# Fitting a nanobody to a charged helical face of histone H1

A surface crowded with charges poses a chemical problem for any binder: each polar group it buries gives up water and needs a suitable partner in return. The site examined here, on histone H1 from Actinomycetota, mixed acidic, basic and nonpolar side chains across two helical stretches and the loop between them. All structures and effects on binding were computed with a predictive model, and none was measured.

Target sequence: MTGRADEIVERLSVISDEIADLAIDSIREALRSGATARPAAEKRLTQARRAVEKAVDLLRGVEDEAANNG

Starting nanobody sequence: QVQLVESGGGLAQAGGSLRLSCAASGRITSDYLMAWFRQPPGKEREFVAAGLWGGPAKYYADSVKGRFTISRDNAKNTVYLQMNSLKPEDTAVYYCAAVDLGNDNVDPLFDYWGQGTQVTVSS

The predicted pose of the binder on its target:
């Protein structure tokens, strides 16, 4: 059980980094086009990344509860 | 409120190296995007490099890719620009910039700016 949760946390952390890369790509394109405002796509991608990080935090809390019960 | 102060500029020979520092005051969270811009003499300010504070995501302008590296020191709340293989066309005032990507109410792509530090590369 705990090894499975650790594996899921690692996968979500990789996904969080990939979403960050997409947000940076959106900013890169905005910079290349001379834009001075944050793209709507970047804002949504940043929100998604933060949601994944929240899921990681919650899963680590489950592991902490399991360890304390042991 | 964040304040940014650049340092490390100066005179370099072509082919040489310089390291710029950007000391941040105030809270820099993992959602901050930190960037370097430069303004060459008589030209508009242009993007150089950017990096996310809380992760490995980075981006470089084509003109500096492979020569410049953005990095950070979390303990010192400082962002660096390592500039190698300097060319005369790198001569510019270099600016540090930042934006809190975690704040949905911030609309400018970069909200905070430093005062700039002069870099001059002689041939």
């Amino acid at each position: 059980m705990t090894g499975r949760a650790d594996e899921i946390v690692e996968r979500l952390s990789v996904i969080s980094d990939e979403i960050a890369d997409l947000a940076i790509d959106s900013i890169r394109e905005a910079l290349r086009s001379g834009a001075t405002a944050r793209p709507a796509a970047e804002k949504r991608l940043t929100q998604a990344r933060r949601a994944v990080e929240k899921a990681v935090d919650l899963l680590r809390g489950v592991e902490d509860e399991a360890a304390n019960n042991g | 409120q964040v304040q940014l102060v650049e340092s490390g500029g100066g005179l370099a020979q072509a082919g040489g190296s310089l390291r710029l520092s950007c000391a941040a005051s105030g809270r820099i969270t993992s959602d901050y995007l930190m960037a370097w811009f430069r303004q060459p003499p008589g030209k508009e300010r242009e993007f150089v490099a950017a990096g996310l504070w809380g992760g490995p995501a980075k981006y470089y302008a084509d003109s500096v890719k492979g020569r410049f590296t953005i990095s950070r020191d979390n303990a010192k709340n400082t962002v660096y620009l390592q500039m190698n293989s300097l060319k005369p066309e790198d001569t510019a005032v270099y600016y540090c910039a930042a934006v809190d990507l975690g704040n949905d109410n911030v609309d400018p792509l970069f909200d905070y700016w430093g005062q700039g530090t002069q870099v001059t590369v002689s041939s």

Residues were numbered sequentially along each chain, without an antibody numbering scheme. At the outset, the binder's CDR3 lay along the target loop around Arg38, CDR2 met the helix bearing Ile24 and Arg28, and Asp31 of CDR1 paired with target Arg49 and Arg50. Each design was made from the running best and compared with it.

## 1. Asn103Glu

Asn103Glu, in CDR3, weakened predicted binding. The backbone of Asn103 had hydrogen-bonded to target Arg38, but with glutamate the binder could not be placed reliably. The longer side chain may have suited the loop poorly, although no contacts were available to test that idea.

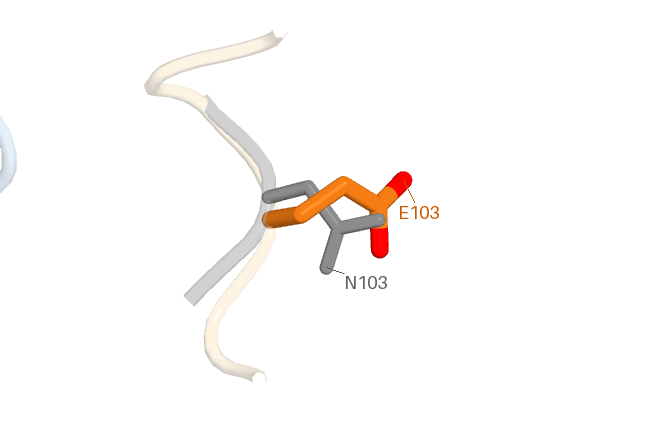
Asn103Glu is shown with the old side chain in gray and the new in orange; target residues, blue in the close-ups, are too distant to appear here. Dashes in these pictures mark polar contacts in a single prediction; the text follows the consensus of the predictions, so the two can differ.

## 2. Leu109Ile

With Leu109Ile in CDR3, the modelled interface improved greatly, and this design became the running best. Isoleucine kept leucine's packing against target Leu31, Thr36 and Arg38 and its backbone hydrogen bond with Thr36, while exchanging Ile27 for Ala37. Elsewhere, binder Phe37 left Leu31, and binder Asp62 lost its salt bridge to Arg32. Since contacts were lost overall, the gain plausibly came from shape, with isoleucine fitting more closely against the target loop.

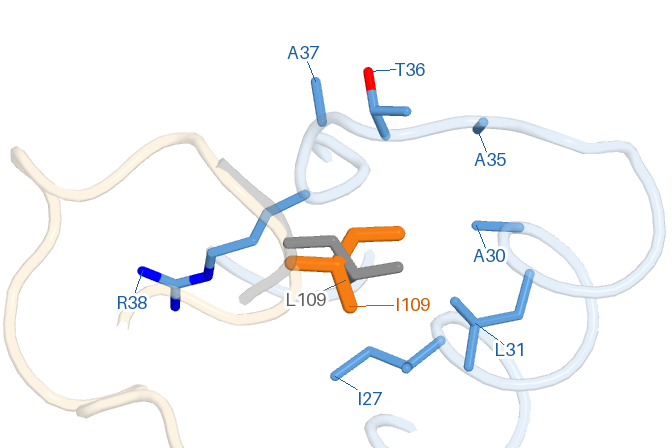
Leu109Ile is shown among target Ile27, Leu31, Thr36, Ala37 and Arg38.

## 3. Asp107Tyr

The CDR3 edit Asp107Tyr scored below the running best. The backbone hydrogen bond with target Arg38 survived, but the salt bridge to Lys43 disappeared, and binder Asp31 came near the like charge of target Glu53. A bulky ring may have been hard to accommodate beside the target loop.

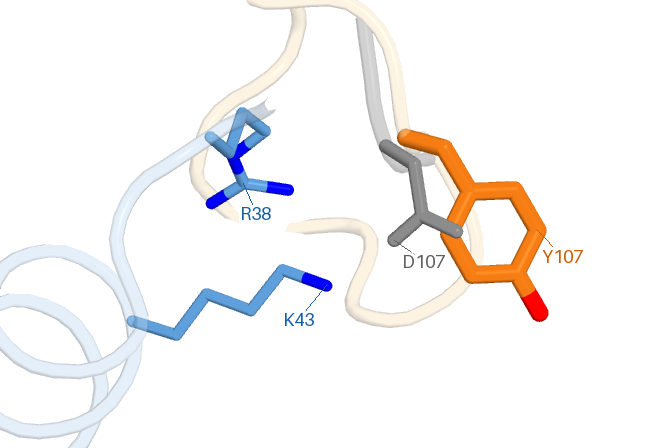
Asp107Tyr is shown with target Arg38 and Lys43.

## 4. Asn105Asp and Val106Ala

Together, Asn105Asp and Val106Ala made predicted binding much weaker. Position 105 had no stable contact with the target in either form. The backbone of Val106 had hydrogen-bonded to target Arg38, whereas alanine only grazed Arg38 and Lys43, and binder Asp107 lost its salt bridge to Lys43. This design alone could not separate the two CDR3 edits.

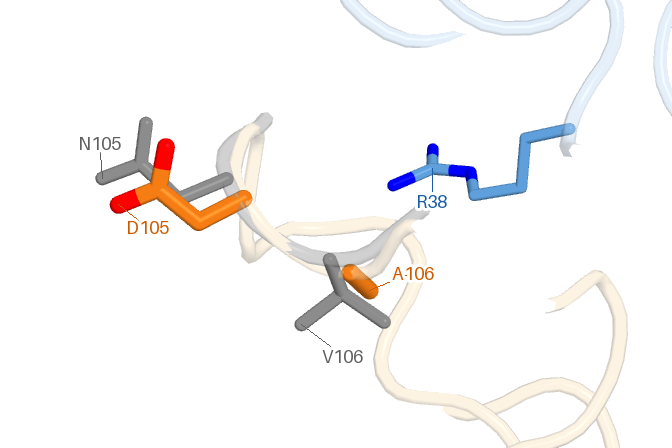
Asn105Asp and Val106Ala are shown with target Arg38.

## 5. Val106Ala

Val106Ala by itself was also predicted to bind far worse. The same hydrogen bond to target Arg38 and salt bridge to Lys43 vanished, so Asn105Asp was not needed to explain the previous result. In this sequence context, valine probably helped to hold CDR3 in a shape that offered both interactions.

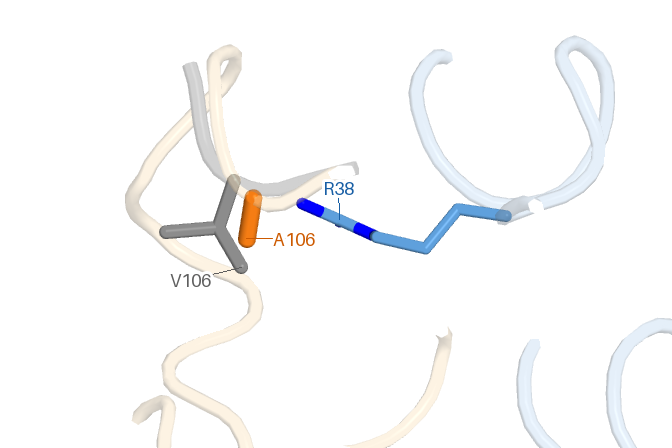
Val106Ala is shown beside target Arg38.

## 6. Asp107Glu and Ile109Val

The modelled interface deteriorated when Asp107Glu was combined with Ile109Val. Glutamate retained the charge and the backbone bond with target Arg38 but formed no salt bridge to Lys43. Valine, one carbon smaller than isoleucine, still touched Leu31, Thr36 and Ala37 but no longer packed against Arg38. Either edit could have been responsible.

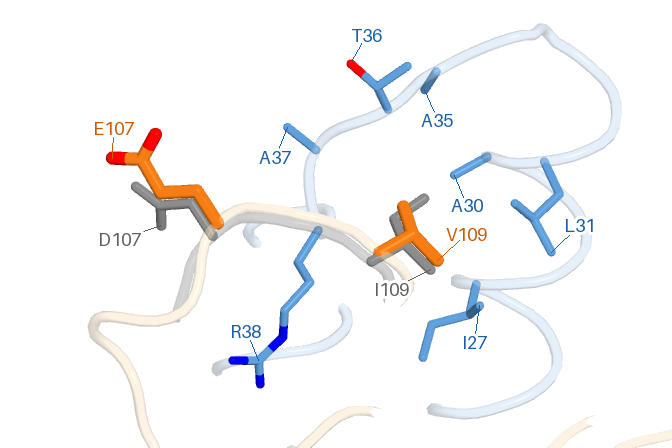
Asp107Glu and Ile109Val are shown with target Leu31, Thr36, Ala37 and Arg38.

## 7. Asp107Thr

Asp107Thr left predicted binding essentially unchanged and was not retained. Threonine kept the backbone bond with target Arg38 and gave up the salt bridge to Lys43, as tyrosine and glutamate had. That bridge therefore appeared dispensable, and compact size seemed to matter more than charge at this position.

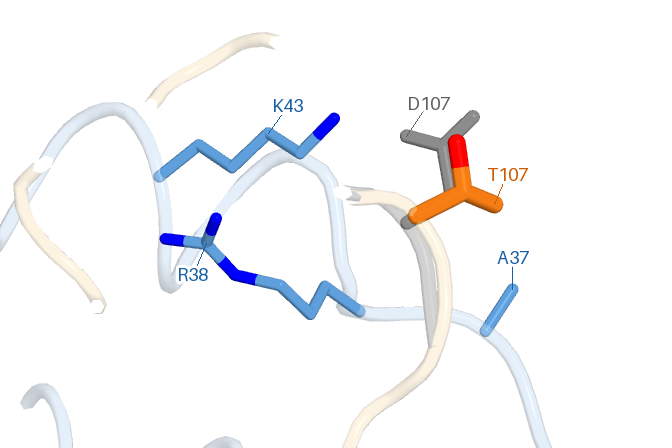
Asp107Thr is shown near target Ala37, Arg38 and Lys43.

## 8. Leu33His

In CDR1, Leu33His scored far below the running best. Leucine had rested on target Ile24 and Ile27, whereas the histidine variant yielded no dependable pose. A polar ring was presumably a poor partner for these two aliphatic side chains.

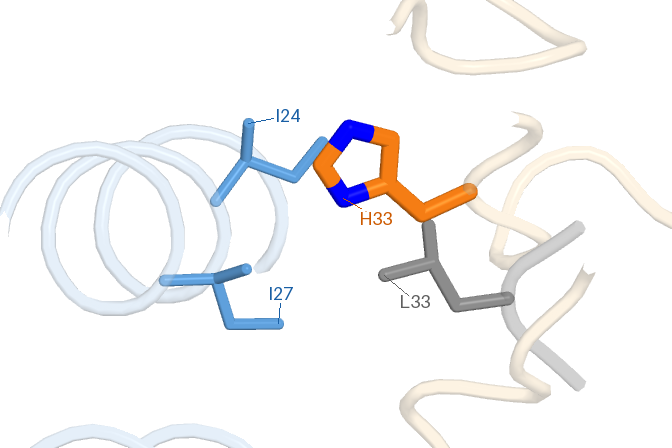
Leu33His is shown against target Ile24 and Ile27.

## 9. Asp100Glu and Val106Ala

Pairing Asp100Glu with Val106Ala in CDR3 strengthened predicted binding, and both edits entered the running best. Position 100 made only marginal contact with target Arg38 before and after. Ala106, however, now packed against Arg38 and shared a backbone-to-backbone hydrogen bond with it. Binder Leu101 gained packing on Glu42, and the backbone of binder Gly54 bonded to Arg49, while backbone bonds from binder residues 101, 103 and 104 to Arg38 or Lys43 were lost.

Because Val106Ala alone had scored so poorly, its effect evidently depended on Glu100, perhaps through a rearrangement of CDR3. Asp100Glu was not tested alone.

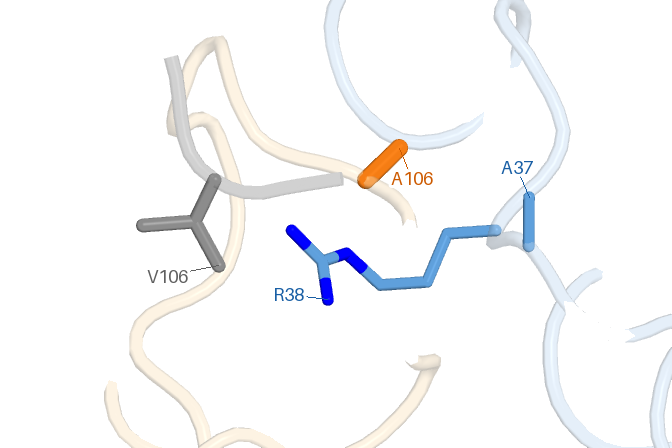
Val106Ala is shown with target Ala37 and Arg38, the old binder overlaid on the new pose.

## 10. Pro108Glu and Ile109Leu

The design carrying Pro108Glu and Ile109Leu was predicted to bind worse. Proline's backbone bond to target Arg38 gave way to glancing contact from glutamate. Leucine matched isoleucine's packing partners but lacked its backbone bond to Arg38, and binder Asn103 and Ala106 also lost bonds to that residue. Removing the rigid proline may have loosened CDR3, but reversing the earlier gain at position 109 could equally have contributed.

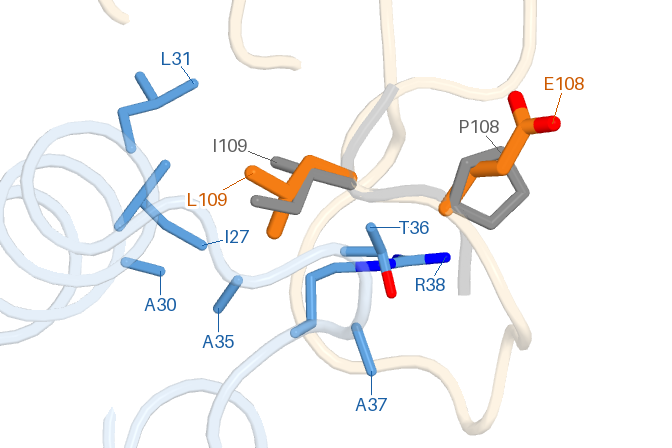
Pro108Glu and Ile109Leu are shown with target Ala30, Leu31, Thr36, Ala37 and Arg38.

## 11. Tyr59Asp

Tyr59Asp, in CDR2, scored above the running best and replaced it. Tyrosine had simply packed against target Arg28; aspartate kept that contact and added a salt bridge. Framework Phe47 also settled against Arg28, while binder Val99 gained packing on Arg38 and Asp107 a hydrogen bond to Thr36. The new charge pair apparently outweighed the proximity of the acidic target Asp25.

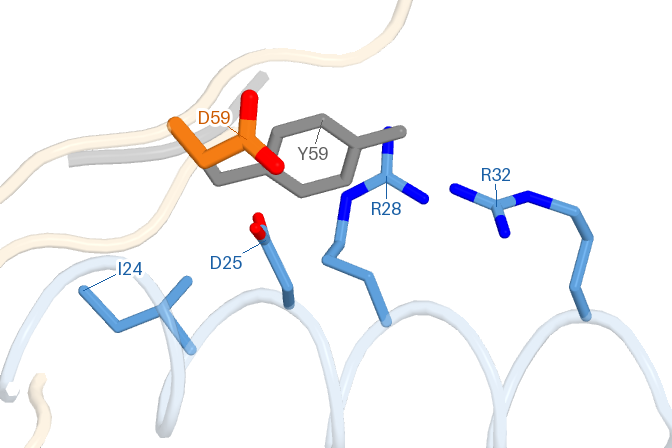
Tyr59Asp is shown with target Ile24, Asp25, Arg28 and Arg32.

## 12. Asn103Asp

Asn103Asp made no appreciable difference to predicted binding and was set aside. Asparagine's hydrogen bond to target Arg38 was lost, and aspartate only brushed Arg38 and Lys43, forming no salt bridge. New packing by binder Leu101 and Ile109 on target Ile27 may have compensated.

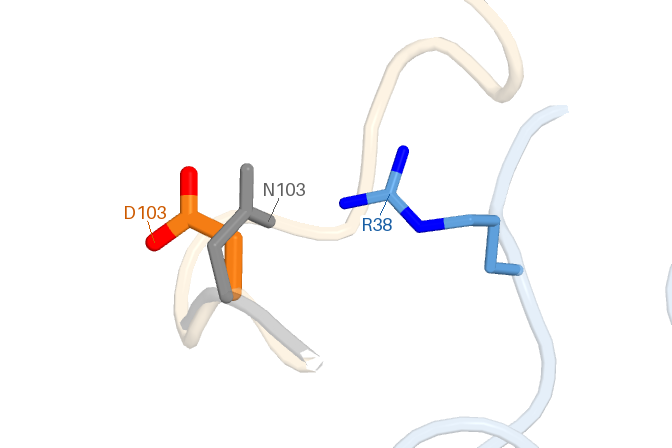
Asn103Asp is shown beside target Arg38.

## 13. Asn103Gly

Asn103Gly scored about level with the running best, which was kept. Glycine also gave up the hydrogen bond to target Arg38, and binder Ile109 again reached Ile27. The side chain at 103 thus seemed to contribute little, although the longer glutamate had fared worse in the starting sequence.

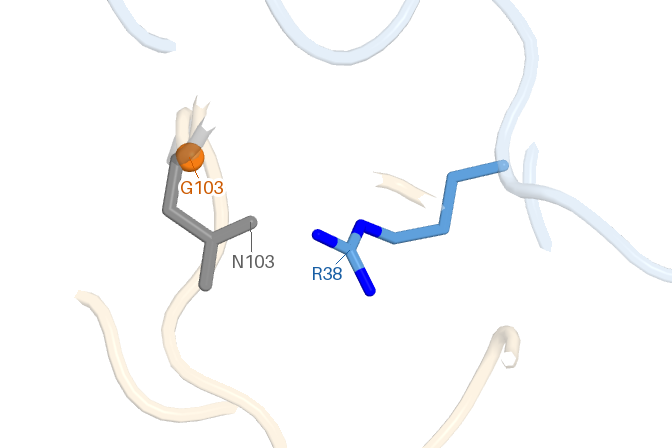
Asn103Gly is shown beside target Arg38.

## 14. Asp59Pro

Predicted binding was weaker with Asp59Pro. Proline made no lasting target contact, losing both the packing and the salt bridge with Arg28, and neighbouring CDR2 contacts shifted around target Ala20. This supported a role for the charge pair, although proline may also have distorted the backbone.

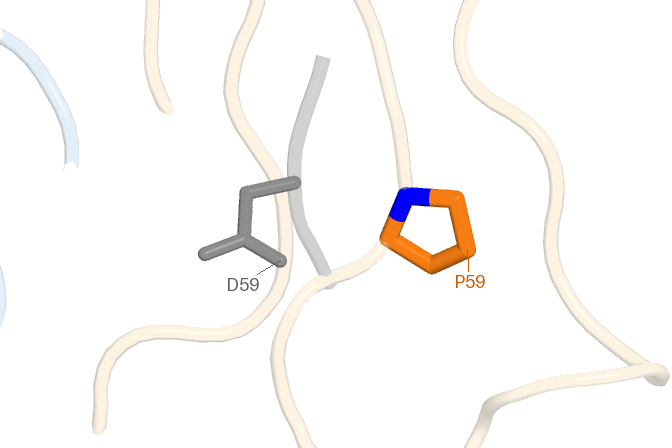
Asp59Pro is shown with the old binder overlaid on the new pose and no target residue near enough to draw.

## 15. Gly102Phe and Pro108Asn

Gly102Phe with Pro108Asn caused the modelled interface to deteriorate sharply. Phenylalanine kept glycine's backbone bond to target Glu42 and added packing against Lys43, Thr46, Gln47 and Arg50. Asn108, however, lost proline's backbone bond to Arg38, and binder Ala106 lost its own. The extra packing was evidently insufficient, perhaps because replacing a glycine and a proline altered the shape of CDR3; neither edit was isolated.

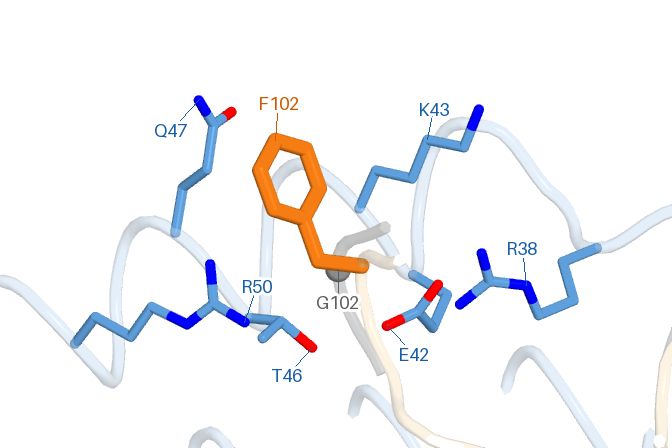
Gly102Phe is shown with target Arg38, Glu42, Lys43, Thr46, Gln47 and Arg50.

## 16. Ala106Asn

Ala106Asn had little effect on predicted binding and was not adopted. Asparagine preserved alanine's packing and backbone bond with target Arg38 and added a hydrogen bond to that residue's backbone. Binder Asn103 meanwhile lost its bond to Arg38, so one interaction may simply have replaced another.

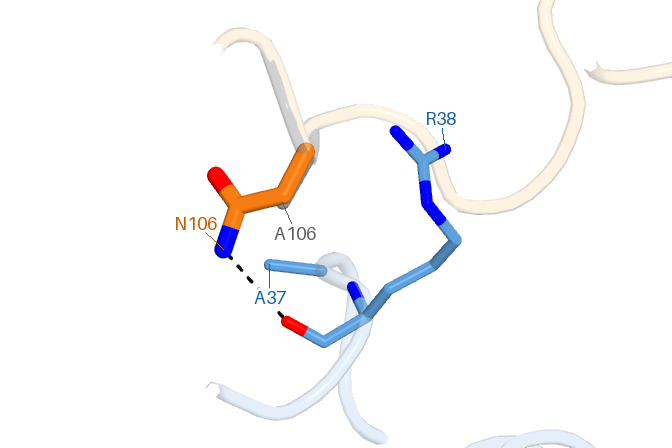
Ala106Asn is shown with target Ala37 and Arg38.

## What the predictions favored at this site

The best design overall was design 11, carrying Tyr59Asp, Asp100Glu, Val106Ala and Leu109Ile. It scored far above the starting nanobody, and its interface was predicted with confidence.

Final sequence: QVQLVESGGGLAQAGGSLRLSCAASGRITSDYLMAWFRQPPGKEREFVAAGLWGGPAKDYADSVKGRFTISRDNAKNTVYLQMNSLKPEDTAVYYCAAVELGNDNADPIFDYWGQGTQVTVSS

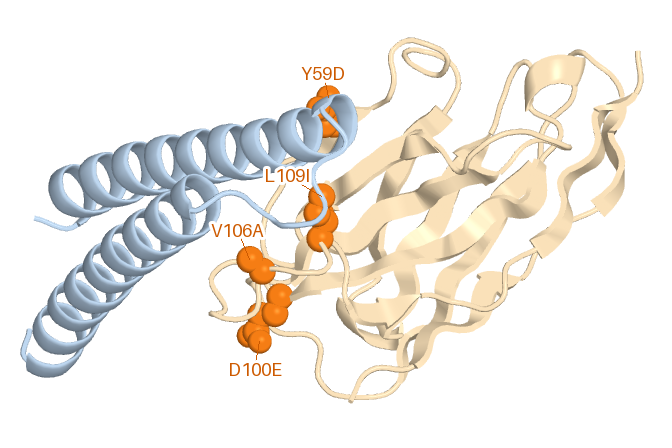
The final complex is shown with the target in pale blue, the binder in pale orange and the side chains changed from the start as orange spheres.

The predictions favored a CDR3 that followed target Thr36 to Arg38 closely, largely through backbone hydrogen bonds. Isoleucine was preferred at binder position 109, where it joined that loop to Ala30 and Leu31. Alanine at 106 was favorable only alongside Glu100, and asparagine could then substitute for it. Compact residues were tolerated at 103 and 107, without a requirement for charge.

On the helices, the favored design covered target Ile24 and Ile27 with Leu33, and Leu31 with framework Phe37 and Phe47. It met Arg28 with Asp59, and Arg49 and Arg50 with Asp31, although Asp31 and these phenylalanines were never varied.

The predictions argued against histidine at 33, proline at 59, long or bulky residues at 103 and 107, and Ala106 with Asp100. Gly102 and Pro108 also seemed best preserved, though they were changed only in double edits. Added contacts or charges were not favored in themselves and appeared to help only when the fit around target Arg38 was maintained.